# Reading the interface between an antibody and a chemotaxis protein

The starting design is an antibody Fv whose heavy chain (HC) and light chain (LC) sit against a helix and an adjoining loop of a chemotaxis protein from Enterobacteriaceae. All structures and binding effects here are computed, and only experiments could confirm them.

Target: MEFGTWIKKRIAGEEVTLGVPREKQNLNGLILEEAIAFHIAWRERWLTALRENKGHEFDVTQVSSDAVCQVGKWIYNEGATLANHPEYEHFRILHAKFHQCAGKIVALHQKGHFLDAFAAVSNDLMPLSEEVGLSLGALLEASQR

Starting design: VH: QVQLQESGPGLVKPSETLSLTCTVSGFSLSKLPSHWVRQAPGKGLEWLGVIFSDGTTFYNTPFTSRLTISVDTSKNQFSLKLSSVTAADTAVYYCARDDQGGILHWGQGTLVTVSS VL: EIVLTQSPDFQSVTPKEKVTITCRASQSVIDGLHWYQQKPDQSPKLLIKHADTLVSGIPSRFSGSGSGTDFTLTINSLEAEDAATYYCQQYYSSSVTFGQGTKLEIK

Modelled complex:
Amino acid sequence: MEFGTWIKKRIAGEEVTLGVPREKQNLNGLILEEAIAFHIAWRERWLTALRENKGHEFDVTQVSSDAVCQVGKWIYNEGATLANHPEYEHFRILHAKFHQCAGKIVALHQKGHFLDAFAAVSNDLMPLSEEVGLSLGALLEASQR
Amino acid sequence: QVQLQESGPGLVKPSETLSLTCTVSGFSLSKLPSHWVRQAPGKGLEWLGVIFSDGTTFYNTPFTSRLTISVDTSKNQFSLKLSSVTAADTAVYYCARDDQGGILHWGQGTLVTVSS
Amino acid sequence: EIVLTQSPDFQSVTPKEKVTITCRASQSVIDGLHWYQQKPDQSPKLLIKHADTLVSGIPSRFSGSGSGTDFTLTINSLEAEDAATYYCQQYYSSSVTFGQGTKLEIK
């Protein structure tokens, strides 16, 4: 299965396998399948908490930061050596926008505006989540050329 | 112009499943939350649930075991299924669109009677 | 679950009077409260969002106030067309509930 097709299905919640050897999906120590799994797990951890009315347990500043999740740590460490690829900066920007969107959603939920928060999940966060995944796939492909 | 229209059977037998569809025109369901609200004759408004364009749902607690709300964005429709109905489920059923937490656009409502 | 209790259940009113309807929540909803008007055989109509924000197209004689647990809808000079049932509605946390309604009739 091609990276783009697999990423779209996986981000949307489908349990599909990529079928690519680990060495062919390695991006400076970040494995594409694992990175997408970390991204989904991070996304679903706080979304599940919001559905359980636990938005008060999250710090908006921490959720908004693009540097504290596992993918974010890679971006500013091992991944930074890929900064000569325009796909790196594109990925970094989309990942930062995703975290900013998540922070805004948590803030809405903390104000008690859960309908607005979950509307933003559907309209803004989920499309950004897909773009984050696809841009990471594009960076992997660019690194192999 | 935004319009919502409820459709489905107006009479349902006890123990069966009440099924309604809301057809939306003038906007895409992919943007705003979609609600079902009902009102028994002579009674107040009762919120049933909401579905978001990504399929996320929230149901009013008494209905969590009987209620399913679904969306078909390709048809610009969302649906209600309420299983194991009784006479207590006789009501006018409204579909509606939310905007920033307020339910701004309402269908005209359809009466569903649960009777033998 | 958050219970909304409106007062009064029913009020007979004279045109041009000031009318006040209250809504009390069983726990704080911050400003997550809306007001609706429903006339007989009609769908509800949103009047006020987030406790105090007037919806576009709604007459300025309607206003809302309050936060936390105590909220008020005010009609500052009742018109005959305002005879209706009024509902408060909260959407705090992960549920939506309506108050039981307040029916206004014209004397």

Numbering runs sequentially along each chain, and residues without an HC or LC prefix belong to the target. HC CDR-H2 covers the helix's hydrophobic face at F114, L115, F118 and A119, while the LC loops meet the stretch from K111 to L115. Each mutant is compared with the parent, the best design so far.

## LC Y91->E

What happens when a CDR-L3 tyrosine becomes glutamate? The predicted effect is positive, and this mutant becomes the parent.

The tyrosine lies against H113, F114 and L115. Glutamate keeps H113 and L115, loses F114 and brings its charge near the similarly charged D116. Elsewhere, HC S53 gains a hydrogen bond to N123. That bond may help, but the local contacts do not explain the gain.

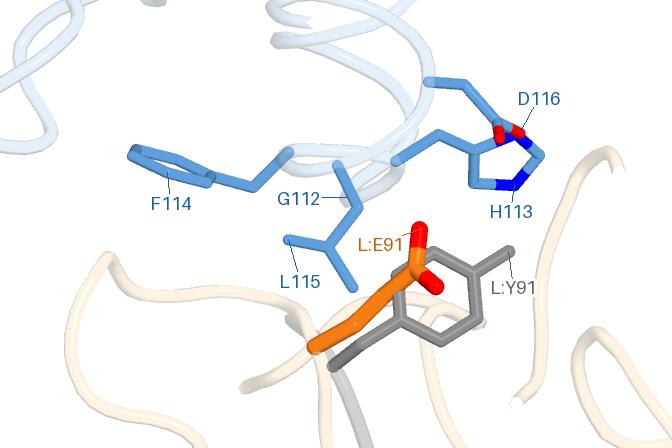
LC Y91->E beside H113, F114, L115 and D116, with the old side chain gray, the new one orange and target residues blue. Throughout, dashed lines are the polar contacts of just the one model drawn; some don't hold up in repeat predictions, and the text doesn't count them.

## HC F52->Y

How does adding a hydroxyl to this CDR-H2 ring affect the design? It is predicted to weaken binding greatly, so the parent stays.

Phenylalanine rests on L115, F118 and A119. Tyrosine keeps the latter two but trades its L115 packing for a hydrogen bond to that residue's backbone. The bond probably cannot repay the cost of placing a polar group in a hydrophobic patch.

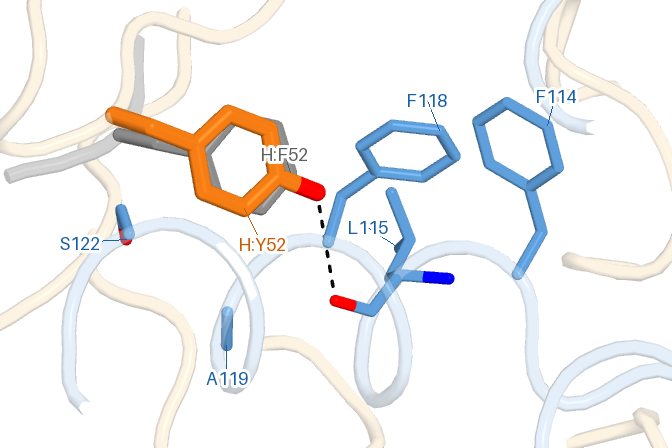
HC F52->Y with L115, F118 and A119.

## HC D98->S / LC V96->F

What follows from pairing serine in CDR-H3 with phenylalanine in CDR-L3? Together they are predicted to strengthen binding, and both are carried forward.

HC D98 sits close to the negative D116, whereas the neutral serine just grazes L115. LC V96 hardly reaches L115 in the parent, but phenylalanine presses against both F114 and L115. LC E91 also gains a hydrogen bond to the L115 backbone and no longer crowds D116. Reduced repulsion and fuller packing are both plausible causes, and neither edit can be credited alone.

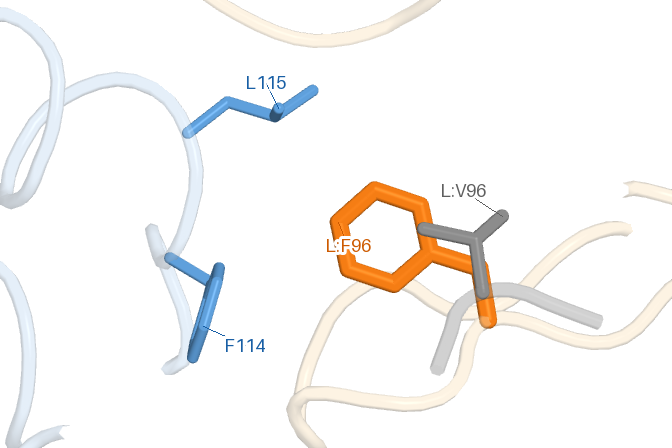
LC V96->F with F114 and L115.

## HC F58->R

How does arginine fare in place of this CDR-H2 phenylalanine? The predicted effect is strongly negative, and the edit is dropped.

The ring spans R51, F114 and F118, while arginine merely brushes R51. HC F52 also loses contact with L115, and LC S94 with F114, although LC Y92 picks up F114. Losing aromatic packing while placing a positive charge near R51 is the likely problem.

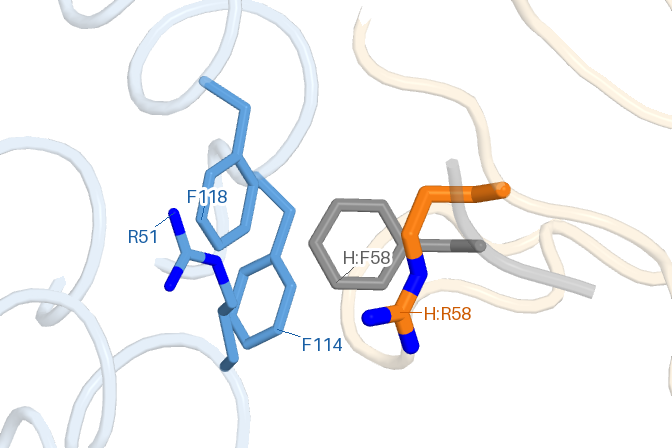
HC F58->R with R51, F114 and F118.

## LC I30->E

What does an acid do in place of this CDR-L1 isoleucine? It is predicted to strengthen binding and joins the parent.

Both side chains lie against K111. Glutamate plausibly suits the lysine's positive charge, though no salt bridge is modelled. Next door, LC D31 gains a backbone-to-backbone hydrogen bond with K111, and new packing joins LC E91 to F114 and HC P33 to L115.

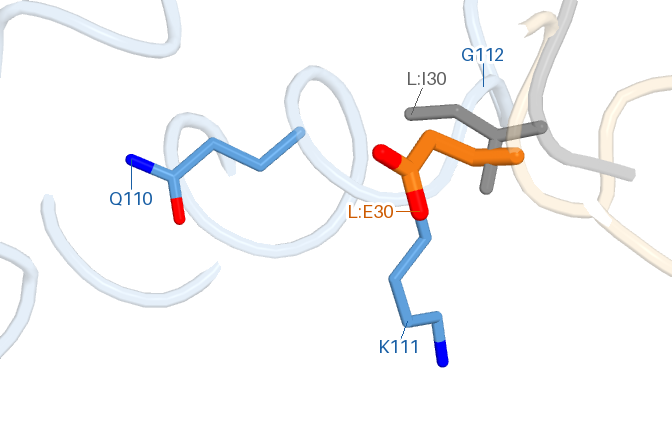
LC I30->E with Q110, K111 and G112.

## LC S94->D

What if this CDR-L3 serine becomes aspartate? The predicted effect is negative and large, so serine stays.

Serine hydrogen bonds to N53 through both backbone and side chain, and it touches F114. Aspartate retains only the F114 contact, and HC P33 comes away from L115. The larger, charged group seems unable to reproduce serine's bonding geometry.

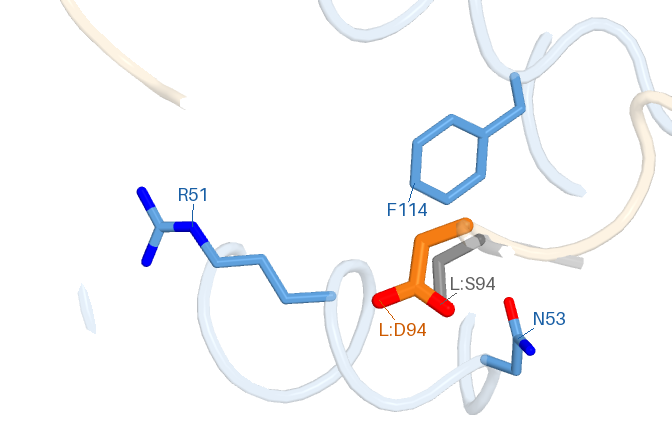
LC S94->D with R51, N53 and F114.

## LC S93->Y

How does tyrosine compare with the neighbouring CDR-L3 serine? It is predicted to weaken binding and is not kept.

This serine only skims N53 and F114. Tyrosine settles against N53, but LC S94 loses its hydrogen bonds to that residue, and HC P33 shifts from L115 to A119. The added packing appears to displace more valuable polar contacts.

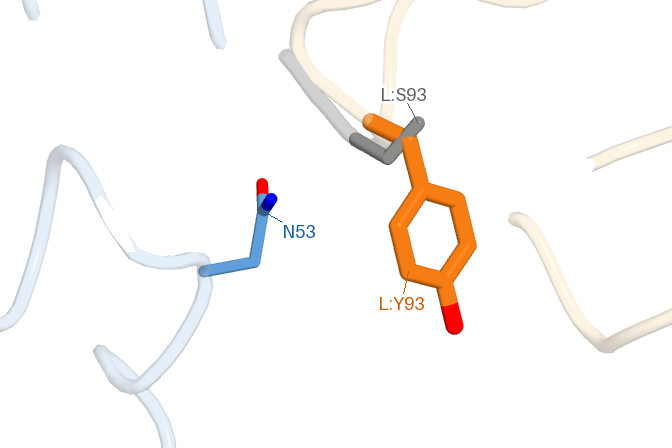
LC S93->Y beside N53.

## LC E91->S

What comes of shortening the CDR-L3 glutamate to serine? Binding is predicted to weaken sharply, and the parent stands.

In the parent, glutamate packs along H113, F114 and L115 and hydrogen bonds to the backbone of the latter two. These begin a helix, where exposed amide groups generally welcome a carboxylate. Serine makes only glancing contacts with G112, F114 and L115, probably because it lacks the reach. The bond from LC D31 to K111 also goes, as does HC P33's contact with L115.

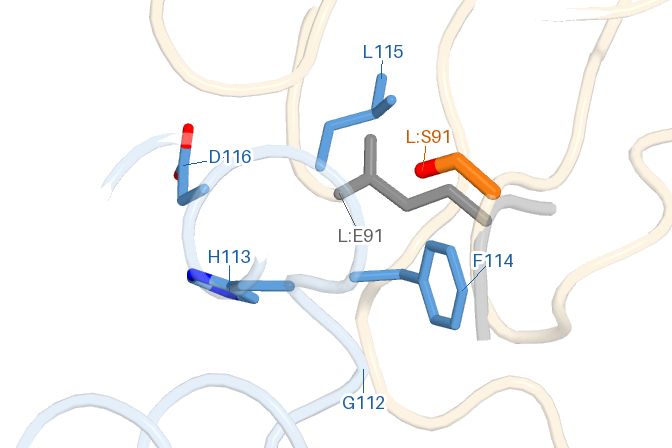
LC E91->S with the stretch from G112 to D116.

## LC Y92->L

What is the effect of exchanging this CDR-L3 ring for leucine? The predicted effect is strongly negative, so tyrosine is retained.

Tyrosine covers G112, while leucine leaves it and scarcely meets N53. The LC E91 contact with F114, the LC S94 backbone bond to N53 and the HC P33 contact with L115 also disappear. A flat ring may fit best over glycine's exposed backbone and steady the whole binder loop.

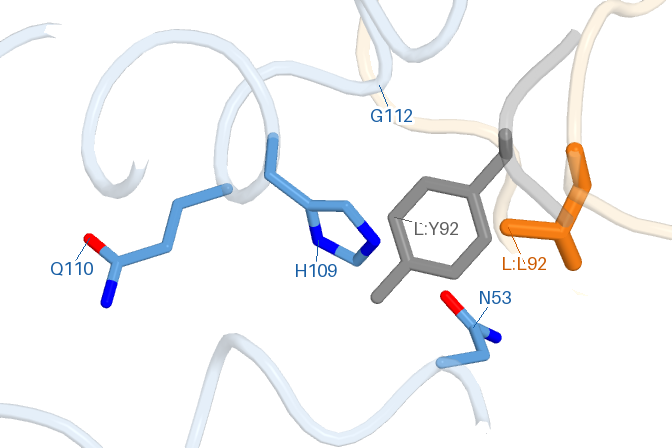
LC Y92->L with N53, H109, Q110 and G112.

## HC S53->Y / LC S94->Y

How does the design respond to tyrosines in CDR-H2 and CDR-L3 together? The pair is predicted to weaken binding substantially, and neither edit is kept.

HC S53 gives up its hydrogen bond to N123 for faint contact with S122 and N123. The LC tyrosine lies against N53 and F114 without serine's hydrogen bonds, and HC P33 loses L115. Both sites exchange polar bonds for bulk, but their shares of the loss cannot be separated.

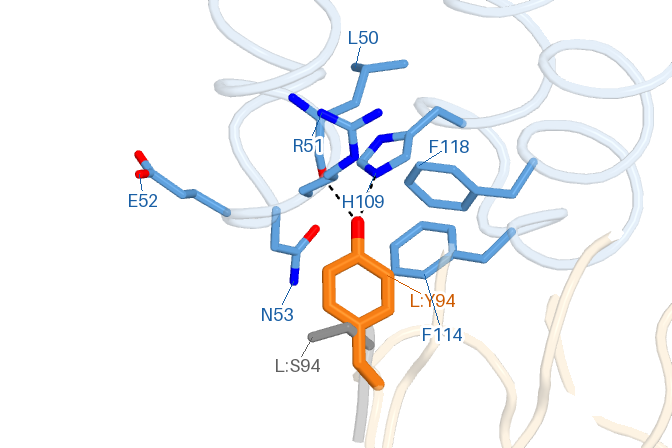
LC S94->Y with surrounding residues including R51, N53 and F114.

## HC S53->L / LC S93->Y

What about leucine at that CDR-H2 site, combined with the earlier CDR-L3 tyrosine? The predicted effect is strongly negative, leaving the parent unchanged.

Leucine loses the N123 hydrogen bond and only grazes S122. Tyrosine again leans on N53 while the LC S94 bonds vanish. Since LC S93->Y alone costs less, the leucine probably adds a penalty of its own.

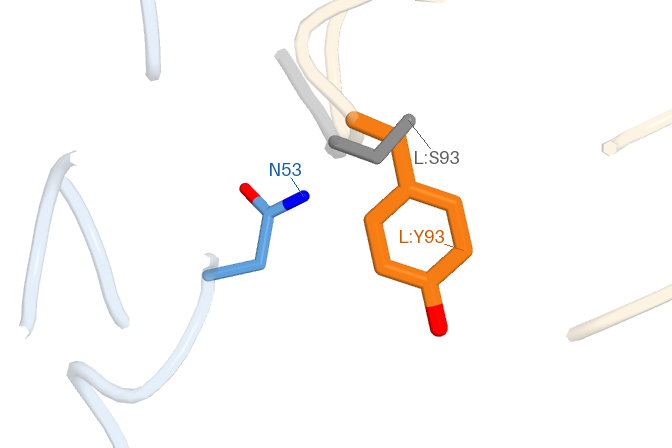
LC S93->Y from the paired mutant, beside N53.

## HC Q100->K

What does a positive charge do at this CDR-H3 position? The predicted effect is about neutral, and the parent is retained.

Glutamine and lysine both lie at the edge of contact with D116. Opposite charges can attract, but no salt bridge appears, perhaps because the lysine stays largely in solvent.

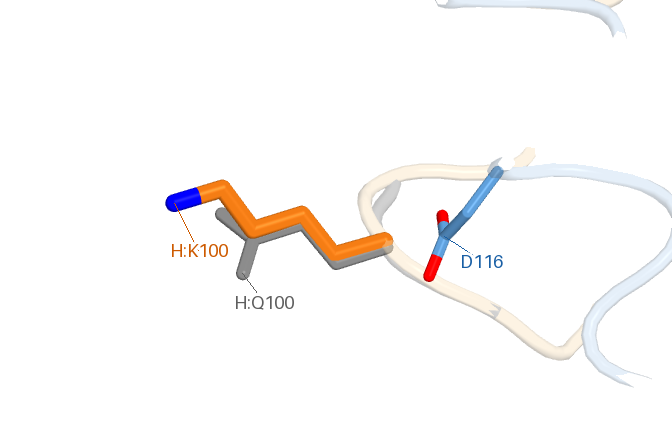
HC Q100->K beside D116.

## HC F58->Y

How does tyrosine fare at this CDR-H2 position? It is predicted to weaken binding, so phenylalanine remains.

Tyrosine preserves the packing against R51, F114 and F118 and adds a hydrogen bond to R51. LC Y92 gains one to H56, while LC S94 loses one to N53. That loss, or the cost of stripping water from the hydroxyl, may matter, but the contacts give no clear explanation.

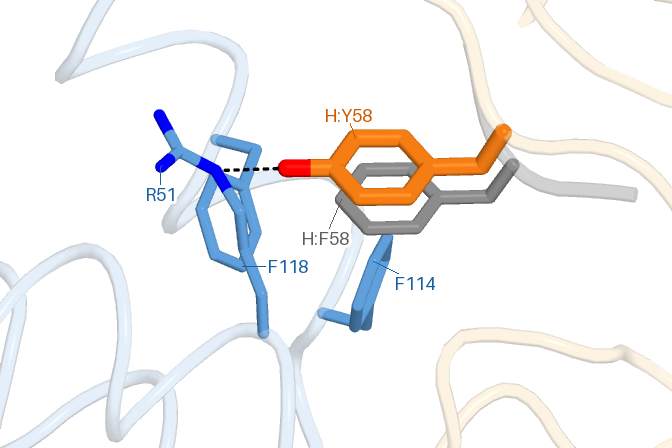
HC F58->Y with R51, F114 and F118.

## LC S94->G

What happens when this CDR-L3 serine becomes glycine? The predicted effect is negative, and the edit is set aside.

The hydrogen bonds to N53 disappear and the F114 contact fades, although HC P33 gains A119. Together with the aspartate mutant, this suggests that the site needs serine's hydroxyl as well as its small size.

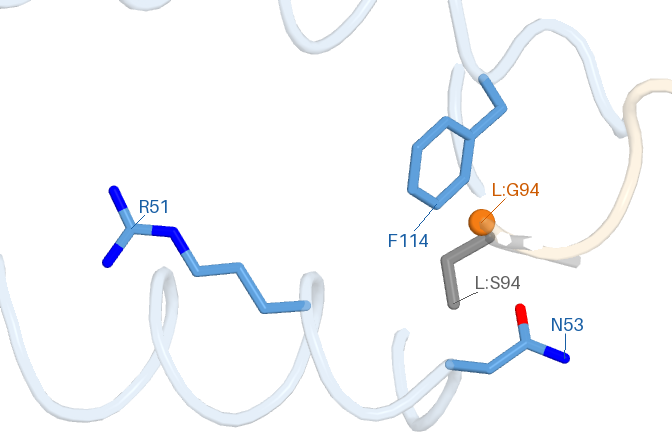
LC S94->G with R51, N53 and F114.

## HC F52->M

How does a flexible hydrophobic side chain compare with this CDR-H2 ring? Methionine is predicted to weaken binding and is not adopted.

It reaches L115, F118 and A119, just as phenylalanine does. However, HC H35 loses L115, HC S53 loses its bond to N123, and LC E91 loses H113. The rigid ring may help hold the surrounding interface in place.

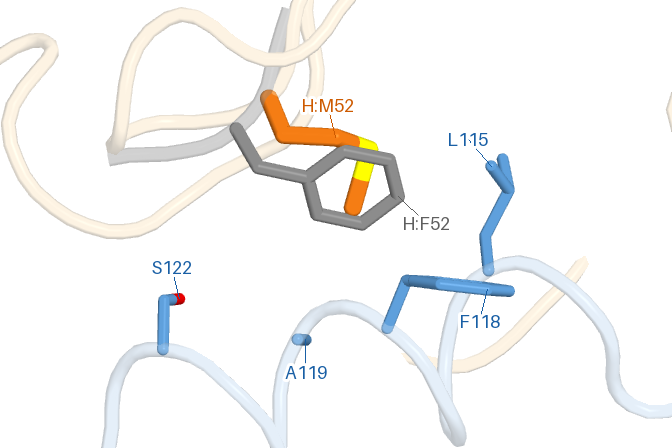
HC F52->M with L115, F118 and A119.

## The resulting design and what the target favors

The best design carries HC D98->S / LC I30->E / LC Y91->E / LC V96->F. It is predicted to bind much more strongly than the start, and its interface is modelled with confidence.

Final design: VH: QVQLQESGPGLVKPSETLSLTCTVSGFSLSKLPSHWVRQAPGKGLEWLGVIFSDGTTFYNTPFTSRLTISVDTSKNQFSLKLSSVTAADTAVYYCARSDQGGILHWGQGTLVTVSS VL: EIVLTQSPDFQSVTPKEKVTITCRASQSVEDGLHWYQQKPDQSPKLLIKHADTLVSGIPSRFSGSGSGTDFTLTINSLEAEDAATYYCQQEYSSSFTFGQGTKLEIK

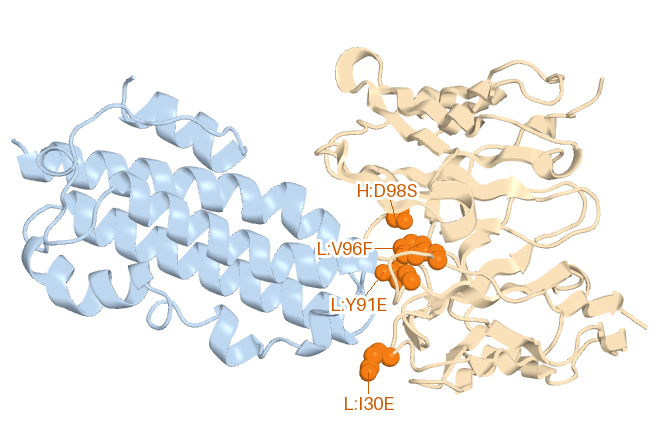
The final complex, with the target pale blue, the binder pale orange and side chains that differ from the start shown as orange spheres.

The predictions favor nonpolar rings over the hydrophobic face formed by F114, L115, F118 and A119. Phenylalanine is the best residue tried at HC 52 and HC 58. It also fits at LC 96, although that edit is tested only alongside the neutral serine at HC 98.

Around this core, they favor glutamate at LC 91 to meet the backbone at the helix's start, glutamate at LC 30 beside K111, and tyrosine at LC 92 over G112. Small serines at LC 94 and HC 53 supply the hydrogen bonds to N53 and N123, respectively.

They disfavor adding hydroxyls to the HC phenylalanines, placing arginine at HC 58, shortening LC E91, and putting bulky residues at HC 53, LC 93 or LC 94. Against this target, a new contact is expected to be a poor trade when it disturbs the hydrophobic packing or the hydrogen bonds at its edges.